# Shaping a minibinder to a LytR/AlgR family regulator

A binder at this site has to cover a small nonpolar patch while accommodating the charges of both signs around it. Tyrosine, phenylalanine and proline lie among glutamates, lysines and arginines, and burying a polar group is costly unless it finds a partner. The target is a LytR/AlgR family response regulator transcription factor from Bacteroidota, possibly just one domain of it. All structures and binding effects described here are computed, and none is measured.

Target sequence: RPSPELPETPYLLVNVNKKRVKIFLADILYIESKKEYINIVTSQQAYLTKYPLGEIDQQLDKARFIRIHRSFIVAKEKIRAFNSAEVEIGGEQIPIGRSYKELVLSMLGEPLG

Starting 64-residue minibinder: EEEIVVAQRLDNIEDMSPRELLEDARDYARWKRRKRRRLRRFRLVRIKLFYEGNIVYIYYYFRR

Co-folded model of the target and the binder:
Amino acid sequence: RPSPELPETPYLLVNVNKKRVKIFLADILYIESKKEYINIVTSQQAYLTKYPLGEIDQQLDKARFIRIHRSFIVAKEKIRAFNSAEVEIGGEQIPIGRSYKELVLSMLGEPLG
Amino acid sequence: EEEIVVAQRLDNIEDMSPRELLEDARDYARWKRRKRRRLRRFRLVRIKLFYEGNIVYIYYYFRR
Repeated sequence: RPSPELPETPYLLVNVNKKRVKIFLADILYIESKKEYINIVTSQQAYLTKYPLGEIDQQLDKARFIRIHRSFIVAKEKIRAFNSAEVEIGGEQIPIGRSYKELVLSMLGEPLG
Repeated sequence: EEEIVVAQRLDNIEDMSPRELLEDARDYARWKRRKRRRLRRFRLVRIKLFYEGNIVYIYYYFRR
């Protein structure tokens, strides 16, 4: 019998401007919490959608995404550099929340000295 | 004096102390200031928190 095929490329399906939009997880750099919306930032564009950050955090694959701050979820594979205070993604320095530091650094490894 | 207010809504804050929340909020404010060109010449002068159950509304006041 043939082996089961791997699942399709993972994506989020979100509502943006009255359309359901497919956002592939591999394209996501980071997600920012805003007043009424979250801002999903990809390499090509940003998407504003009405969705609580905590719910997105629960849906996202923990192997690929890490919440580093109460206001930010970032894609681990997109991190280019980090230290104890921030991560670098797409030319931006995104802060690591104080209560997140131990978990985040253990997941990313210790920064080079 | 010119003032800019940035607002944020966070949910699922059950295990956040007010001190921890303010520390994270200051980091967010610094990031937002770098991100928005208009805010680069402003400094953060006040953060106000409004709690409603498990939700906090955060207002950041920037002044030139």

Each variant makes one mutation in the template, the best binder design so far, and is judged against it.

## The helix beside the target's arginines

The first variant, E23I, replaces binder Glu23, a helix residue that lies against target Arg98 and forms a salt bridge with it. The mutation is predicted to be neutral. Ile23 still touches Arg98, but the salt bridge is gone, as is a hydrogen bond from binder Trp31 to target Glu92. Exposed ion pairs compete with water and often contribute little, so nonpolar contact may serve about as well. The template keeps Glu23.

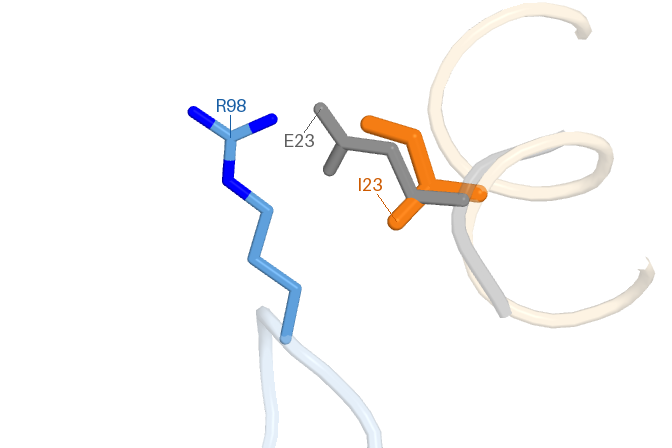
E23I beside target Arg98, with the old side chain in gray, the new one in orange and target residues in blue. Here and below, any dashes link polar atoms that lie close in one sampled model; only those that persist from model to model count as bonds in the text.

R19E reverses the charge of binder Arg19, which sits on the same helix without a lasting target contact. This change is also predicted to be neutral. Glu19 finds no partner either, suggesting that charge matters little here, and the template is unchanged.

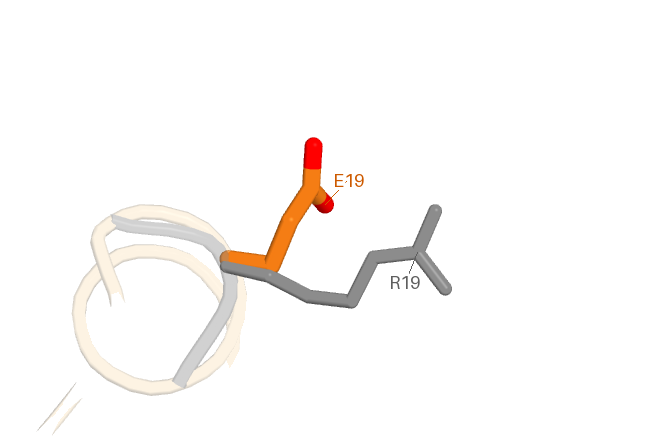
R19E, with no target residue near enough to draw.

Binder Leu21, also in the helix, only grazes target Arg70. L21E makes it acidic and is predicted to be deleterious. The variant cannot be placed reliably on the target. A glutamate near an arginine might look attractive, but the leucine may be needed for packing within the binder.

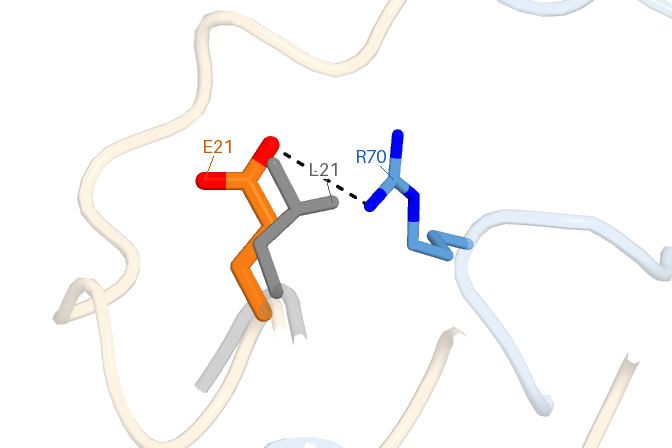
L21E near target Arg70.

L21Y exchanges the same leucine, at the fringe of Arg70, for an aromatic residue. The prediction is again deleterious, and the binding mode becomes uncertain. Since a charge and a bulky ring both fare poorly, the position probably favors a compact aliphatic side chain, though its faint target contact cannot establish why. Leu21 stays.

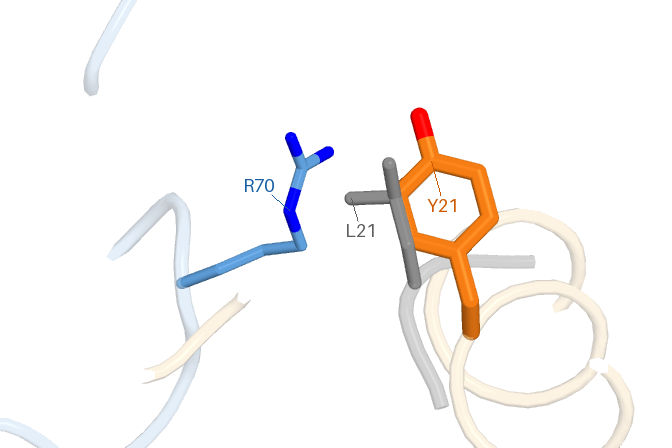
L21Y near target Arg70.

## The helix face and the first strand

Binder Tyr28 rests against target Glu32, Ser71 and Phe72 and hydrogen-bonds to Glu32. Y28F removes only its hydroxyl, and is predicted to be deleterious. No dependable arrangement of the complex emerges. The ring alone seems insufficient, perhaps because it would cover the Glu32 carboxylate without offering a hydrogen bond in return.

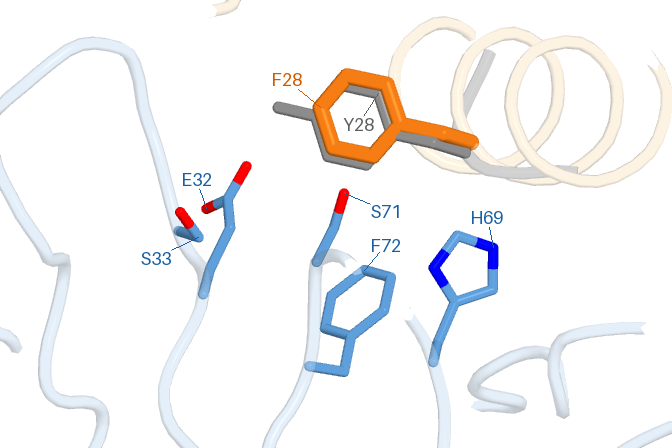
Y28F among target Glu32, Ser33, His69, Ser71 and Phe72.

On the binder's first strand, Gln8 hydrogen-bonds to target Ser71 and the backbone of target Ser33. Q8K substitutes lysine, with a predicted deleterious effect and no clearly defined docking. A glutamine amide can both donate and accept hydrogen bonds, whereas lysine only donates. Its charge may also be unwelcome near target Lys34 and Lys35.

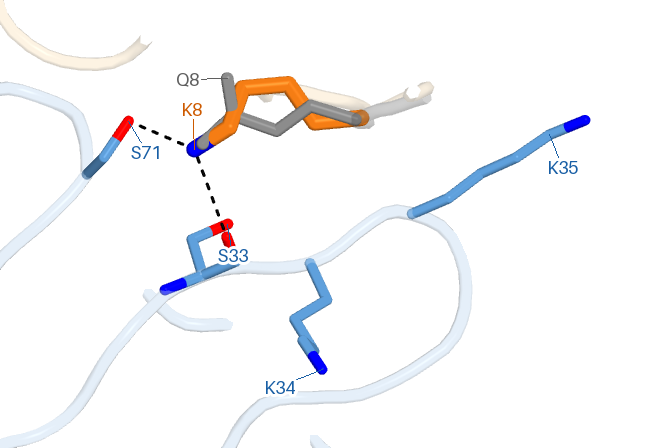
Q8K with target Ser33, Lys34, Lys35 and Ser71.

Y28K puts lysine in place of the binder tyrosine that contacts target Glu32, Ser71 and Phe72. This mutation is predicted to be deleterious, leaving the binder's position in doubt. Lysine could in principle pair with Glu32, but a flexible chain probably cannot replace the flat packing surface of the ring.

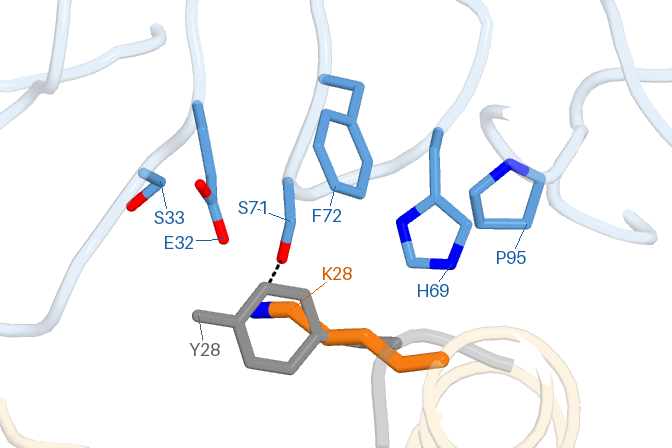
Y28K among target Glu32, Ser33, His69, Ser71, Phe72 and Pro95.

One helical turn along, binder Trp31 spans target Tyr30, Glu32, Phe72 and Pro95 and hydrogen-bonds to Glu92. Shrinking it with W31I is predicted to be deleterious. The model settles on no trustworthy complex. Isoleucine is hydrophobic, but it likely covers too little of this patch, and its side chain has no hydrogen-bond donor.

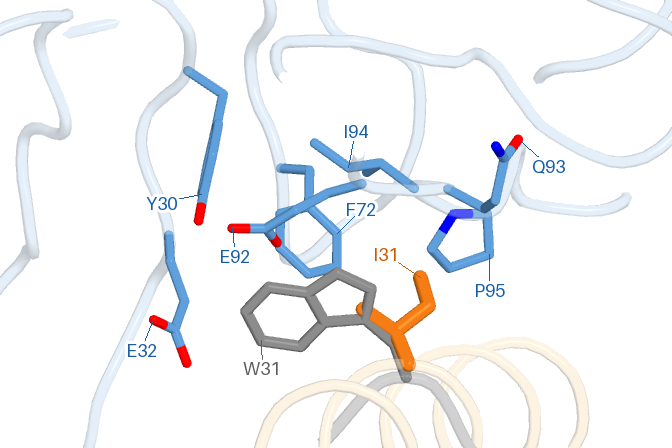
W31I overlaid on the template's pose, with target Tyr30, Glu32, Phe72, Glu92 and Pro95 among the residues drawn.

Binder Asp24 lies against target His69, bonds to it through its own backbone, and also hydrogen-bonds to the backbone of target Arg98. D24A is predicted to be deleterious, and the resulting placement is unreliable. Alanine keeps the backbone but lacks the carboxylate, which probably helps anchor the helix in this basic region. The starting design remains the template.

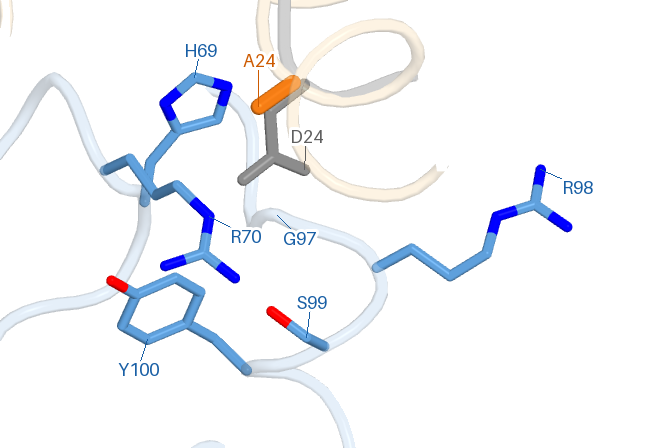
D24A overlaid on the template's pose, near target His69, Arg70 and Arg98 through Tyr100.

## The third strand and the loop before the helix

I58V trims a methylene from binder Ile58, a third-strand residue with no persistent target contact. The variant is predicted to be beneficial and becomes the template. Val58 makes no steady contact either, so the interface does not explain the gain; an effect on the binder's own packing is possible.

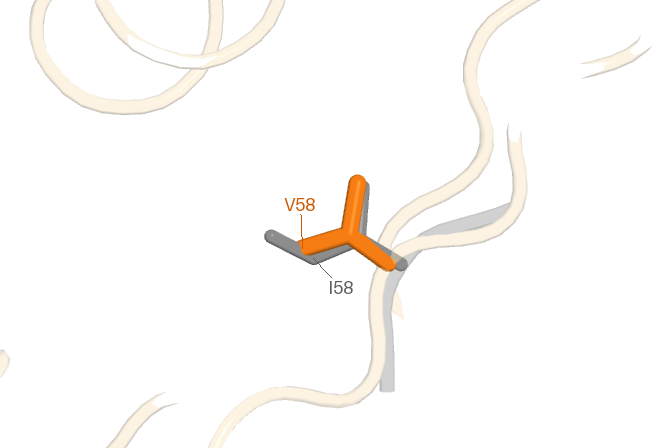
I58V, with no target residue close enough to show.

In the loop before the helix, binder Met16 leans on target Arg70. M16V is predicted to be strongly beneficial. Val16 keeps that contact, and others appear nearby: binder Leu10 meets target Ser71, binder Asn12 hydrogen-bonds to target Tyr100, and binder Asp24 forms a salt bridge with Arg70. A short, β-branched side chain may steady the loop or let it sit closer, bringing its neighbors within reach. The template now carries I58V and M16V.

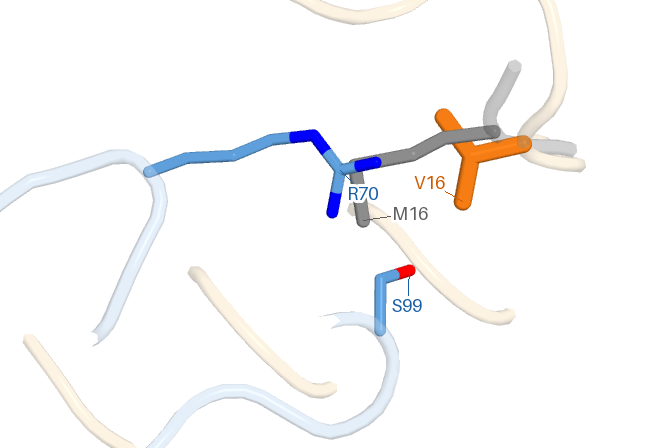
M16V beside target Arg70 and Ser99.

## Around the target's Ser71, Arg70 and Pro95

Y28R places arginine where binder Tyr28 bonds to target Glu32 and rests on Ser71 and Phe72. The predicted effect is strongly deleterious, with no convincing bound arrangement. Arginine offers a planar group and hydrogen-bond donors, yet apparently cannot reproduce the tyrosine's fit. Together with the phenylalanine and lysine variants, this suggests that ring and hydroxyl are needed together.

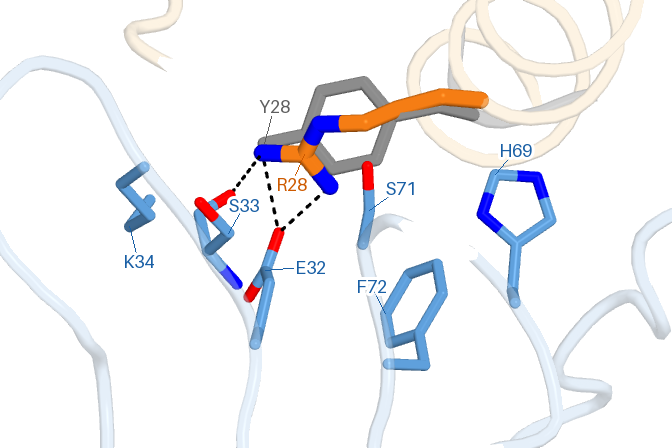
Y28R among target Glu32, Ser33, Lys34, His69, Ser71 and Phe72.

In this template, binder Gln8 touches target Lys34 as well as bonding to Ser71 and the Ser33 backbone. Q8L, which swaps in a nonpolar residue of similar size, is predicted to be strongly deleterious. Leu8 retains the Lys34 contact but loses the hydrogen bonds. The link from binder Asn12 to target Tyr100 also disappears, and a new salt bridge from binder Arg34 to target Glu86 does not compensate. As with lysine, the likely shortcoming is the missing amide.

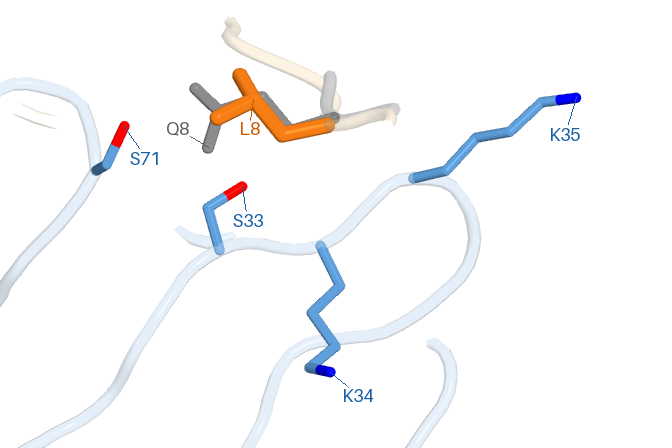
Q8L with target Ser33, Lys34, Lys35 and Ser71.

V16L lengthens binder Val16, the loop residue against target Arg70, by one carbon. This is predicted to be strongly deleterious. Leu16 still touches Arg70, but binder Asn12 loses target Tyr100 and binder Asp24 loses its salt bridge to Arg70. Methionine lacked these interactions too, which points to valine's compact shape rather than hydrophobicity alone. Val16 is retained.

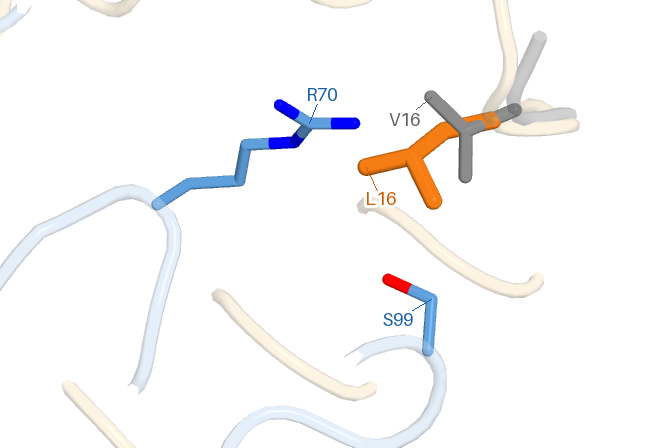
V16L beside target Arg70 and Ser99.

Binder Asp27 sits on the helix against target Pro95. D27E extends it without changing its charge, and is predicted to be beneficial. Glu27 stays on Pro95 and adds a hydrogen bond to target His69, probably thanks to its longer reach. Binder Glu20 gains a salt bridge with target Arg70, while the backbone bond from binder Asp24 to His69 is lost. D27E joins the template.

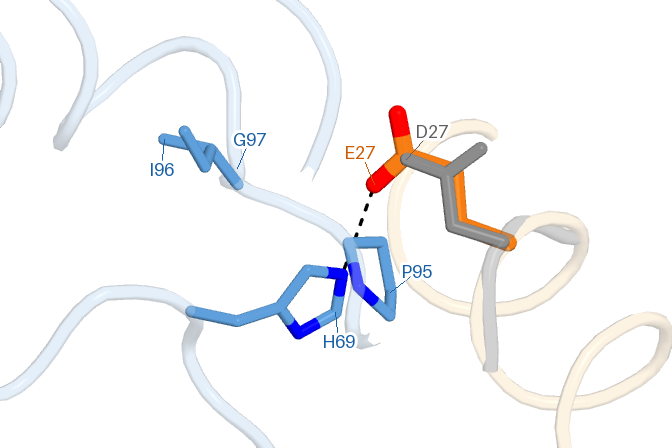
D27E with target His69, Pro95, Ile96 and Gly97.

W31V substitutes valine for binder Trp31, which covers target Tyr30, Glu32, Phe72 and Pro95 and bonds to Glu92. The mutation is predicted to be strongly deleterious, and the complex is no longer modelled with confidence. Like isoleucine, valine probably leaves too much of the patch uncovered. Trp31 stays.

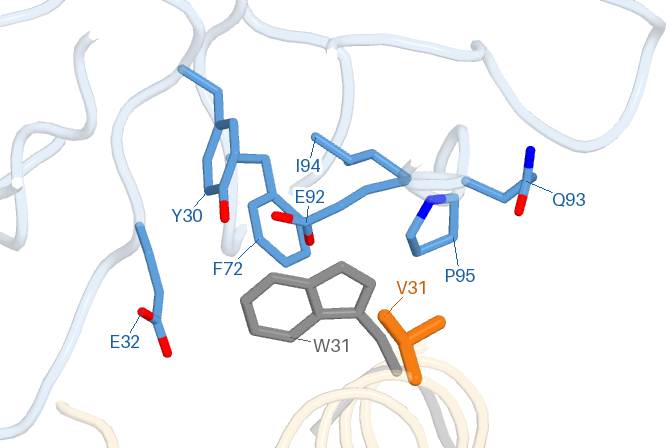
W31V overlaid on the template's pose, with target Tyr30, Glu32, Phe72, Glu92 and Pro95 among the residues drawn.

## The interface as a whole

The best design combines I58V, M16V and D27E. It is predicted to bind far better than the starting design, and its interface is modelled with confidence.

Best design: EEEIVVAQRLDNIEDVSPRELLEDAREYARWKRRKRRRLRRFRLVRIKLFYEGNIVYVYYYFRR

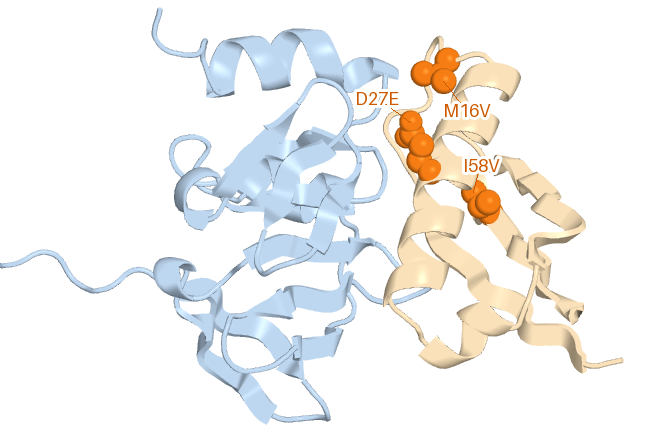
The whole final complex, with the target in pale blue, the binder in pale orange and side chains that differ from the start as orange spheres.

The predictions favor large aromatics with hydrogen-bond donors on the binder's helix: Trp31 over target Tyr30, Phe72 and Pro95, and Tyr28 against target Phe72 and Glu32. Beside them, the binder's first strand makes backbone hydrogen bonds with target Lys34 and Lys35, and position 8 prefers a glutamine that can engage target Ser33 and Ser71.

Around target His69 and Arg70, the models favor acidic binder side chains, with aspartate at 24 and the longer glutamate at 27. They also prefer valine at loop position 16, leucine at 21 and, for reasons the contacts leave open, valine at 58. Positions 19 and 23 tolerate the substitutions tried.

The changes to avoid, by these predictions, are shrinking Trp31, removing the ring or hydroxyl of Tyr28, stripping the polar group from Gln8 or Asp24, lengthening Val16, and introducing charge at 8, 21 or 28 or a bulky ring at 21.